# Antibody mutants against a Bacteroidota acyl carrier protein

Target, acyl carrier protein from Bacteroidota: MENFKKTFDKLLIDTLGISQEDIKFDVHFTNDLGADSLDLVELTIEFEKVFKITIPDKDVEQLQTIGDVESYLKKQVELCLKY

Starting antibody Fv, numbered sequentially along each chain: VH: EVKLQESGAELVKPGASVKLSCKASGYTSTLYRMDWVKQRPGQGLEWIGNIISHNGETNYNEKFKNKATLTVDTSSSTAYMQLSSLTSDDSAVYYCARTSLQQDDYGLIEDTFWGQGTSVTVSS VL: DIVMTQSQKFMSTSVGDRVSITCKASQNVEIKVSWYQQKPGKSPKPLIYWADNRQTGVPDRFTGSRSGTDFTLTISNVQSEDLADYFCEQRIQGPPTFGAGTKLELK

The two are predicted to dock like this:
């Protein structure tokens, strides 16, 4: 994905109001960044729109770190190529 | 400018094998799939299978899994399809198609390009 | 396999008209439907991907839409170069399958 990381990081910065320096694989949205439930809903909506995917509520519950979301989105985009 | 150039027409005898090629040029993307599609005169399009660029995964239509073998040479940007044990039912035009996924400021986009087709005629 | 049904084998139209070509999936395919144009002796040309997204370079008179398992390709202001066969395709699951096609003809 040539522009995946740029787009991913931009969404985090714009939606959560964080800096590029805050974006690290093991950073927790709630524990490390102080994101509340509204922030997480807004972030989920933006990822679904930009990456043209649907993220089931069950999967959202498993996505606690920046790395979790990044890995999940990469896999979903790659699955679009299967067929 | 993206182009897919397929190999030339084939006239072959029943029981033989052929290897068709599809060379891509003008592409910079590394995230793509190559699909192969069969079209017989007066009949619709049938998906044969594909190769996914980033992991080399092949996927086959069950109907063609014992007929077609798909490979790719990434250094030459050329995809291949070998058709084995040819019968008259294999007479058709065979297309390759390359689909890439790209991310822009507005979201995920898909670009697909088809080759010109290769005619295979199986006759005794 | 998922069956993609194009119930209209032929459609007659005139230059300047609006025409809609339909395709019904036998089961839920979400938005994973593409539309192709094919002229005699030519390879298919991609028009629409993911139900309603135009491929780069496709005129805006071509639009795709979805209602459940019903998919529609609409051509507004039909031009003479639009007279061709049109196919839908699903890619939600393997094998991808095509509709039988709809031939757009001039009245």
């Amino acid at each position: 994905m040539e522009n995946f990381k740029k787009t991913f990081d931009k969404l985090l910065i714009d939606t959560l109001g964080i800096s590029q320096e805050d974006i690290k694989f093991d950073v927790h949205f709630t524990n490390d960044l102080g994101a509340d439930s509204l922030d997480l809903v807004e972030l989920t909506i933006e990822f679904e729109k930009v990456f043209k995917i649907t993220i089931p509520d069950k999967d959202v519950e498993q996505l606690q770190t920046i790395g979790d979301v990044e890995s999940y989105l990469k896999k979903q985009v790659e699955l679009c190529l299967k067929y | 400018e993206v182009k897919l150039q397929e190999s030339g027409a084939e006239l072959v005898k029943p029981g033989a094998s052929v290897k068709l090629s599809c060379k891509a040029s003008g592409y910079t993307s590394t995230l793509y799939r190559m699909d192969w599609v069969k079209q017989r005169p007066g009949q619709g399009l049938e998906w044969i299978g594909n190769i996914i660029s980033h992991n080399g995964e092949t996927n086959y239509n069950e109907k063609f899994k014992n007929k077609a073998t798909l490979t790719v040479d990434t250094s030459s940007s050329t995809a291949y399809m070998q058709l084995s044990s040819l019968t008259s039912d294999d007479s058709a035009v065979y297309y390759c198609a390359r689909t890439s996924l790209q991310q822009d400021d507005y979201g995920l986009i898909e670009d697909t390009f088809w080759g010109q087709g290769t005619s295979v005629t199986v006759s005794s | 396999d998922i069956v993609m049904t194009q119930s209209q084998k032929f459609m007659s139209t005139s230059v300047g008209d609006r025409v809609s070509i339909t395709c019904k999936a036998s089961q839920n395919v979400e938005i994973k439907v593409s539309w192709y144009q094919q002229k005699p002796g030519k390879s298919p040309k991609p028009l629409i991907y993911w139900a309603d997204n135009r491929q780069t370079g496709v005129p805006d008179r071509f639009t795709g839409s979805r209602s459940g398992t019903d998919f529609t390709l609409t051509i507004s202001n039909v031009q003479s170069e639009d007279l061709a066969d049109y196919f839908c395709e699903q890619r939600i699951q393997g094998p991808p399958t095509f509709g039988a096609g709809t031939k757009l003809e001039l009245k």

All structures and binding effects here are predicted by computer, not measured in a laboratory.

## 1. Light G94->R

Q: Is the interaction with the target likely to be reinforced by light G94->R?

A: No, it is likely undermined relative to the starting design, which remains the reference (the best design so far). Light G94, in CDR-L3, only grazes target Y83, and the mutant has no reliably modelled binding pose. Arginine may be too bulky here, or the loop may need glycine's flexibility.

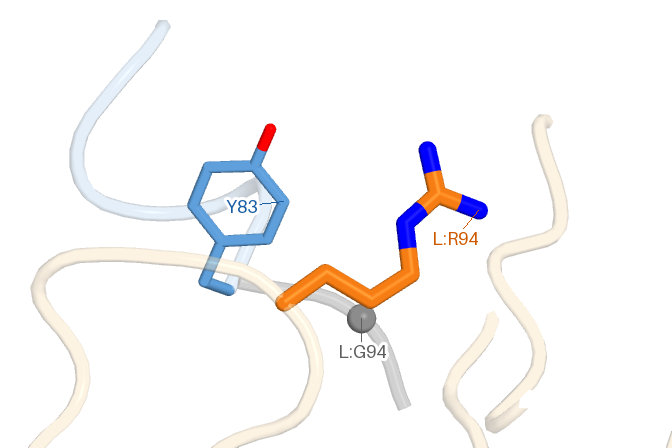
Light G94->R near target Y83, with the old side chain gray, the new one orange and target residues blue. Each close-up shows one of several predicted models, with close polar atoms joined by dashes; a bond that most other predictions lack is treated as absent in the text.

## 2. Light R91->K

Q: Does light R91->K bring about stronger predicted binding than the reference?

A: No, predicted binding roughly matches the reference, which stays. Arginine and lysine both rest against target Y83, suggesting that this CDR-L3 contact does not need arginine's guanidinium group.

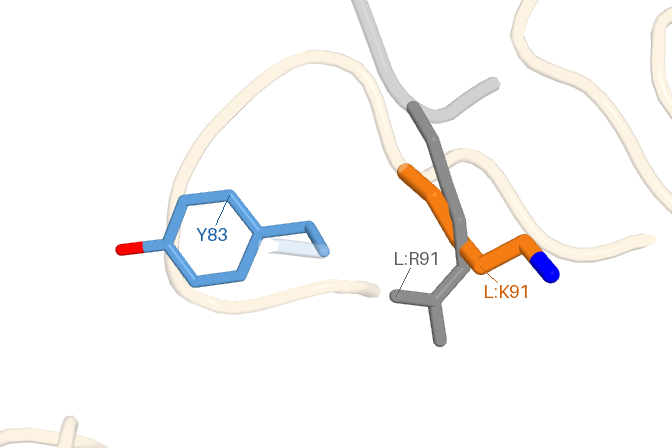
Light R91->K beside target Y83.

## 3. Heavy T28->N + heavy E57->N + light G94->A

Q: Assume heavy T28->N + heavy E57->N + light G94->A are introduced. Is binding predicted to drop?

A: Yes, it is predicted to drop, and the reference stays. Heavy T28 and light G94 only brush target E2 and Y83, respectively, while heavy E57 forms a salt bridge with target K82 that neutral asparagine cannot make. Losing that bridge or the glycine could matter, but with three mutations and no dependable pose, the cause is unresolved.

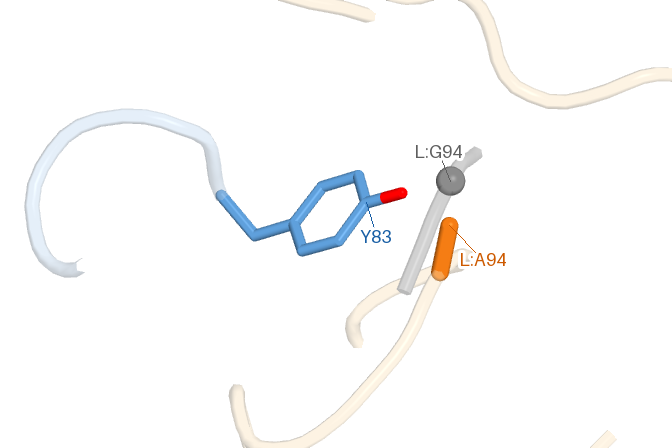
Light G94->A near target Y83.

## 4. Heavy Y32->E + light N53->L + light P96->L

Q: Is heavy Y32->E + light N53->L + light P96->L likely to reinforce the interaction?

A: No, it is likely left as is, and so is the reference. Heavy position 32 still skims target L81, and leucine at light 96 takes over proline's contact with target Y83. Light 53 loses its hydrogen bond to target K52.

Elsewhere, heavy R33 gains a hydrogen bond to the target L81 backbone, while heavy I52 and E57 lose target K82 and heavy H54 loses target E78. Either the changes offset each other or the lost contacts, salt bridge included, contribute little.

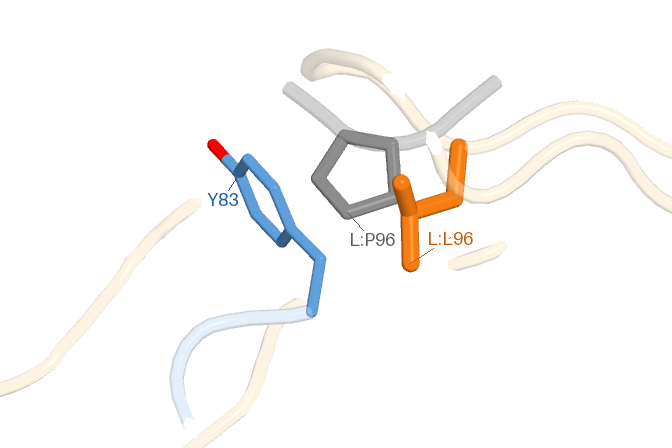
Light P96->L beside target Y83.

## 5. Heavy Y32->H

Q: Is stronger binding expected from heavy Y32->H?

A: No, binding is expected to match the reference, which is retained. Histidine, like tyrosine, sits at the margin of target L81, so this CDR-H1 side chain probably adds little.

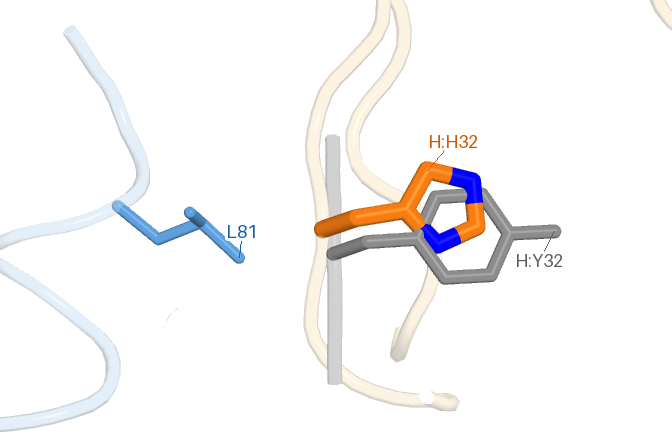
Heavy Y32->H near target L81.

## 6. Heavy R33->L + heavy H54->Y + light N53->Q

Q: Suppose the antibody carries heavy R33->L + heavy H54->Y + light N53->Q. Is binding predicted to fall?

A: Yes, it is predicted to fall, so the reference holds. In the reference, heavy R33 lies against target L81 and hydrogen-bonds to the target Y83 backbone, heavy H54 contacts target E78, and light N53 hydrogen-bonds to target K52. The mutant's pose is too uncertain to read. Leucine cannot supply arginine's hydrogen bond, a plausible cost, but no mutation is tested separately.

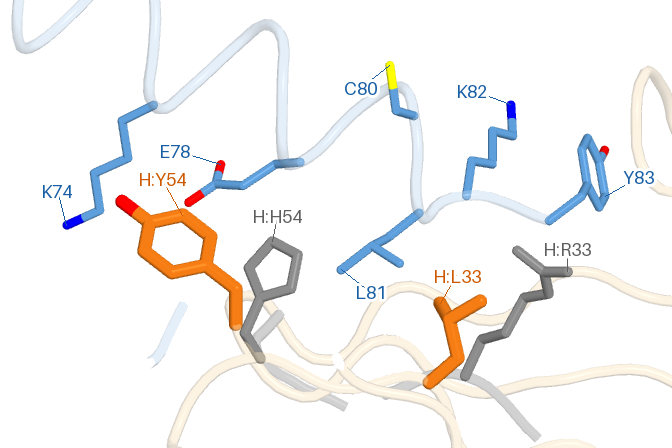
Heavy R33->L + heavy H54->Y with target K74, E78, C80, L81, K82 and Y83.

## 7. Heavy Q103->F

Q: Is the interaction likely to be reinforced by heavy Q103->F?

A: Yes, it is likely reinforced greatly, and this mutant becomes the reference. The CDR-H3 glutamine touches target N3 and T7 and hydrogen-bonds to N3 through its backbone. Phenylalanine gives up that bond but keeps both neighbours and reaches target F4 and F51. Burying a nonpolar ring against these aromatic helix residues probably explains the gain. Heavy R33 also picks up a hydrogen bond to the target L81 backbone.

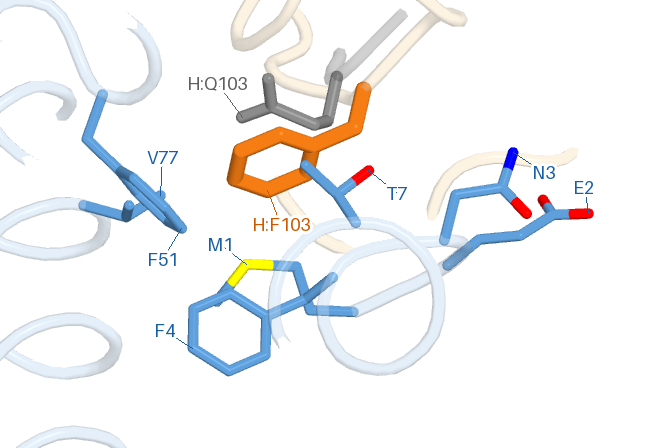
Heavy Q103->F among target M1, N3, F4, T7, F51 and V77.

## 8. Heavy F103->W

Q: Does heavy F103->W bring about stronger predicted binding than the reference?

A: No, predicted binding weakens sharply, and F103 is kept. Tryptophan preserves the contacts with target N3, F4, T7 and F51, adds target V77, and restores the backbone hydrogen bond to N3. These contacts do not explain the loss, though the larger ring may strain the fit.

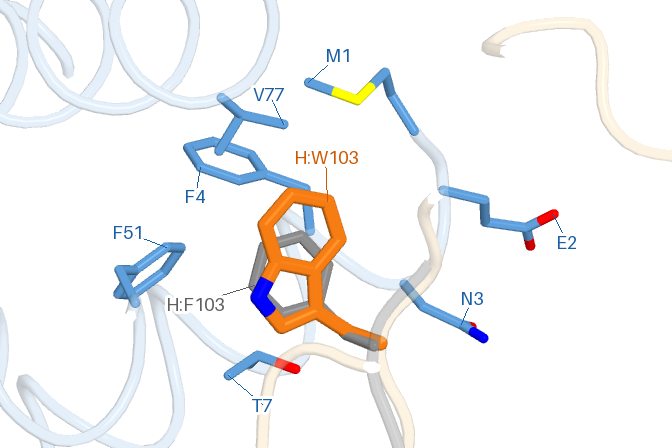
Heavy F103->W among target N3, F4, T7, F51 and V77.

## 9. Heavy L108->F

Q: Assume heavy L108->F is introduced. Is binding predicted to drop?

A: Yes, it is predicted to drop steeply, so L108 stays. Both residues hydrogen-bond to target V50, backbone to backbone, but only leucine nestles against target F51 and V77. A branched aliphatic side chain seems to fit this part of CDR-H3 better than a rigid ring.

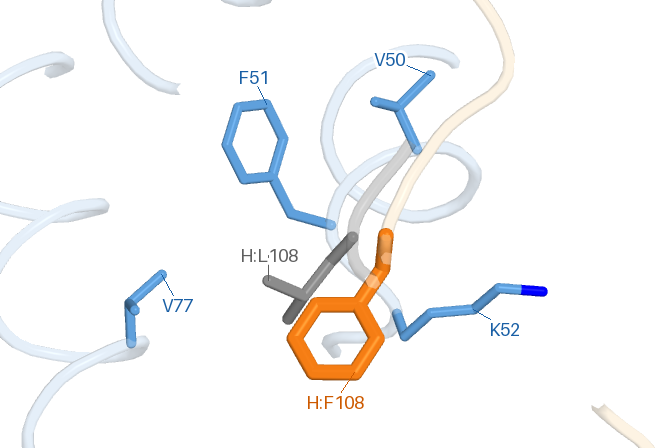
Heavy L108->F with target V50, F51, K52 and V77.

## 10. Heavy Y32->K

Q: Is heavy Y32->K likely to reinforce the interaction?

A: No, it is likely left as is, and the reference stands. Lysine makes the same glancing contact with target L81 as tyrosine, histidine and glutamate. This position appears indifferent to charge and aromaticity.

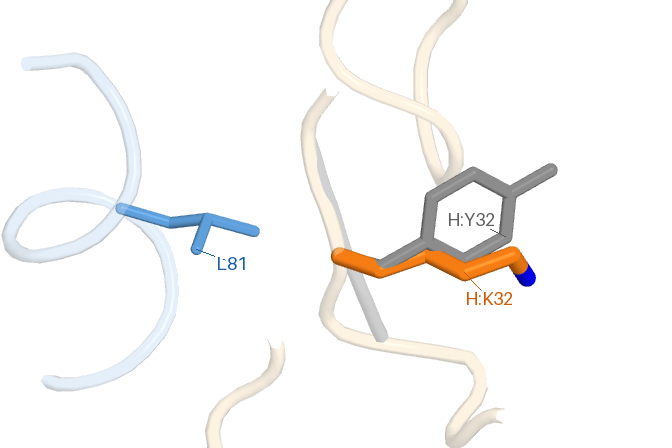
Heavy Y32->K near target L81.

## 11. Heavy D104->L

Q: Is stronger binding expected from heavy D104->L?

A: No, binding is expected to weaken, and D104 is retained. The aspartate has no consistent target contact, and leucine only brushes target T7. Meanwhile heavy F103 gains target V77 and heavy L108 loses target F51. The mutation may act indirectly, by shifting CDR-H3.

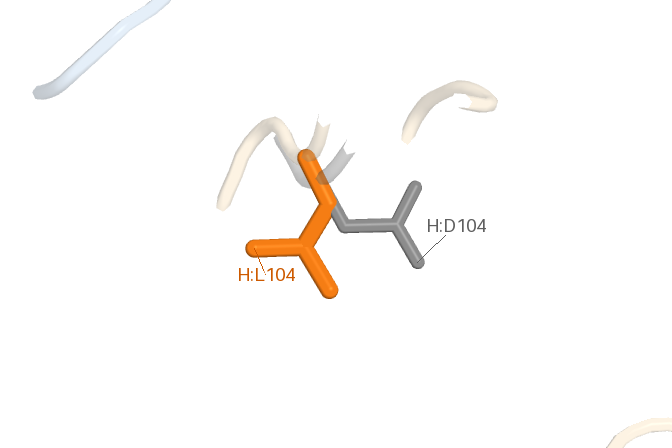
Heavy D104->L, with no target residue close enough to be drawn.

## 12. Light N53->L

Q: Suppose light N53->L is introduced alone. Is binding predicted to fall?

A: No, it is predicted to stay level, leaving the reference in place. In the current reference, this CDR-L2 asparagine only grazes target K52, and leucine does likewise. A polar side chain seems unnecessary here.

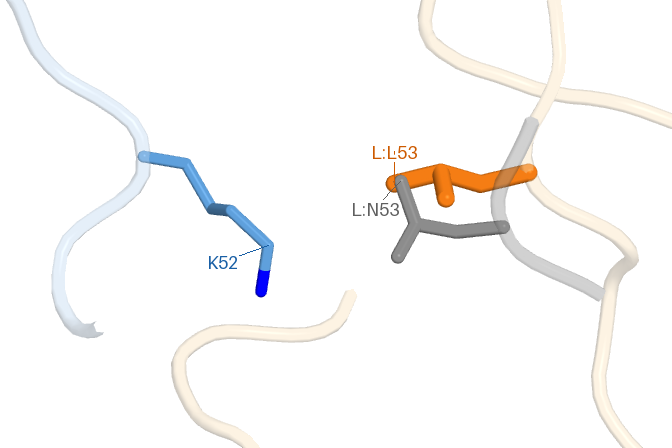
Light N53->L near target K52.

## 13. Heavy L31->D + heavy Q102->D + light R91->N

Q: Is the interaction likely to be reinforced by heavy L31->D + heavy Q102->D + light R91->N?

A: Yes, it is likely reinforced, and all three mutations enter the reference. Heavy 31 trades nonpolar contact with target M1 and L81 for a hydrogen bond to the M1 backbone. Heavy 102, previously without a steady partner, now hydrogen-bonds to target N3. Light N91 keeps both the contact with target Y83 and the hydrogen bond to its backbone that R91 makes by this stage.

Heavy I52 loses target L81, and heavy H54 loses target E78. The aspartates plausibly suit the hydrogen-bond donors at the target's N-terminal end, but no single mutation can be credited.

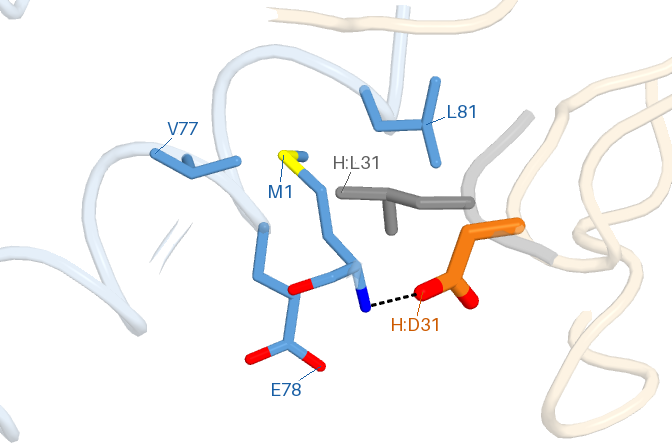
Heavy L31->D with target M1, V77, E78 and L81.

## 14. Heavy D102->L + heavy L108->Y + light N53->H

Q: Does heavy D102->L + heavy L108->Y + light N53->H bring about stronger predicted binding than the reference?

A: No, predicted binding weakens greatly, and none is carried forward. Heavy L102 loses the hydrogen bond to target N3. Heavy Y108 touches target F51 and K52 and bonds to the F51 backbone, but lacks leucine's backbone hydrogen bonds to target V50 and K52. Light 53 stays at the edge of target K52.

Heavy L101 also loses target C80, while heavy H54, F103 and D104 gain contacts with target E78, V77 and T7, respectively. A ring at heavy 108 is suspect, given L108->F, but may not be the only cause.

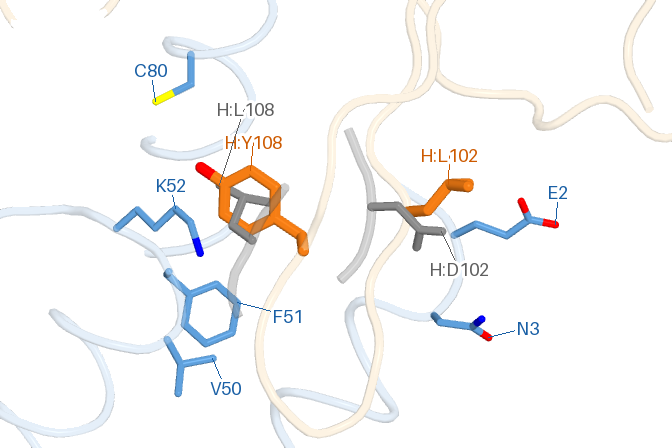
Heavy L108->Y + heavy D102->L with target N3, V50, F51, K52 and C80.

## 15. Light I92->Y

Q: Assume light I92->Y is introduced. Is binding predicted to drop?

A: No, it is predicted to stay level, and the reference is unchanged. Neither side chain at this CDR-L3 position makes lasting contact with the target, which probably explains the tolerance.

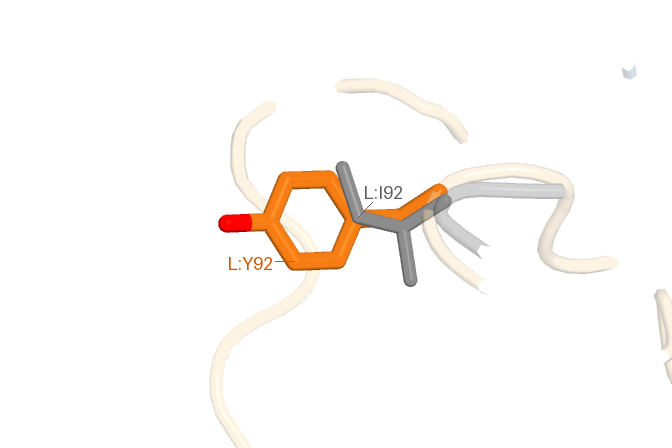
Light I92->Y, with no target residue near enough to be drawn.

## The final design

The best design overall is mutant 13, carrying heavy L31->D + heavy Q102->D + heavy Q103->F + light R91->N. It is predicted to bind far better than the starting design, with moderate confidence in the modelled interface.

Final sequence: VH: EVKLQESGAELVKPGASVKLSCKASGYTSTDYRMDWVKQRPGQGLEWIGNIISHNGETNYNEKFKNKATLTVDTSSSTAYMQLSSLTSDDSAVYYCARTSLDFDDYGLIEDTFWGQGTSVTVSS VL: DIVMTQSQKFMSTSVGDRVSITCKASQNVEIKVSWYQQKPGKSPKPLIYWADNRQTGVPDRFTGSRSGTDFTLTISNVQSEDLADYFCEQNIQGPPTFGAGTKLELK

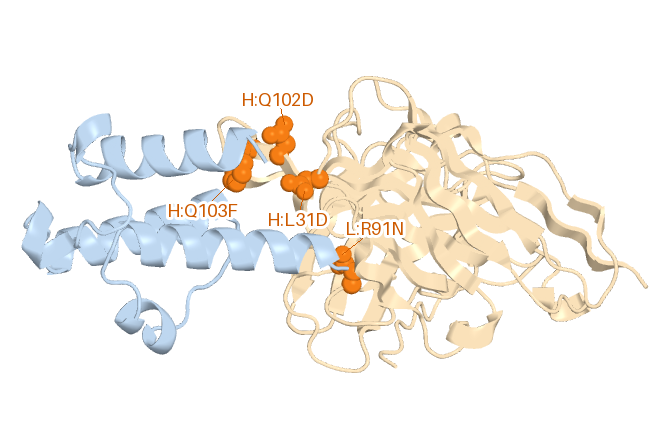
The final complex, with the target pale blue, the antibody pale orange and side chains that differ from the start as orange spheres.

## What this target wants

The predictions favor a well-fitted nonpolar core in CDR-H3. Phenylalanine at heavy 103 covers target F4, F51 and their neighbours, while leucine at heavy 108 meets target F51 and holds V50 and K52 through its backbone. Heavy L101 adds contact with target C80 and L81, and light W50 with target K52 and C80.

Around this core, the favored design offers hydrogen-bonding side chains to both ends of the target. Heavy D31 and D102 meet target M1 and N3, though their benefit is seen only together with light N91. Heavy R33, heavy N50 and light N91 engage the backbone of target L81 to Y83, heavy E57 pairs with target K82, and heavy W47, heavy N59 and light P96 help enclose Y83.

The predictions disfavor tryptophan at heavy 103, aromatic rings at heavy 108, leucine at heavy 104 and arginine at light 94. The substitutions tested singly at heavy 32 and light 53 and 92 make little difference. Fit appears to matter more than extra bulk or additional contacts.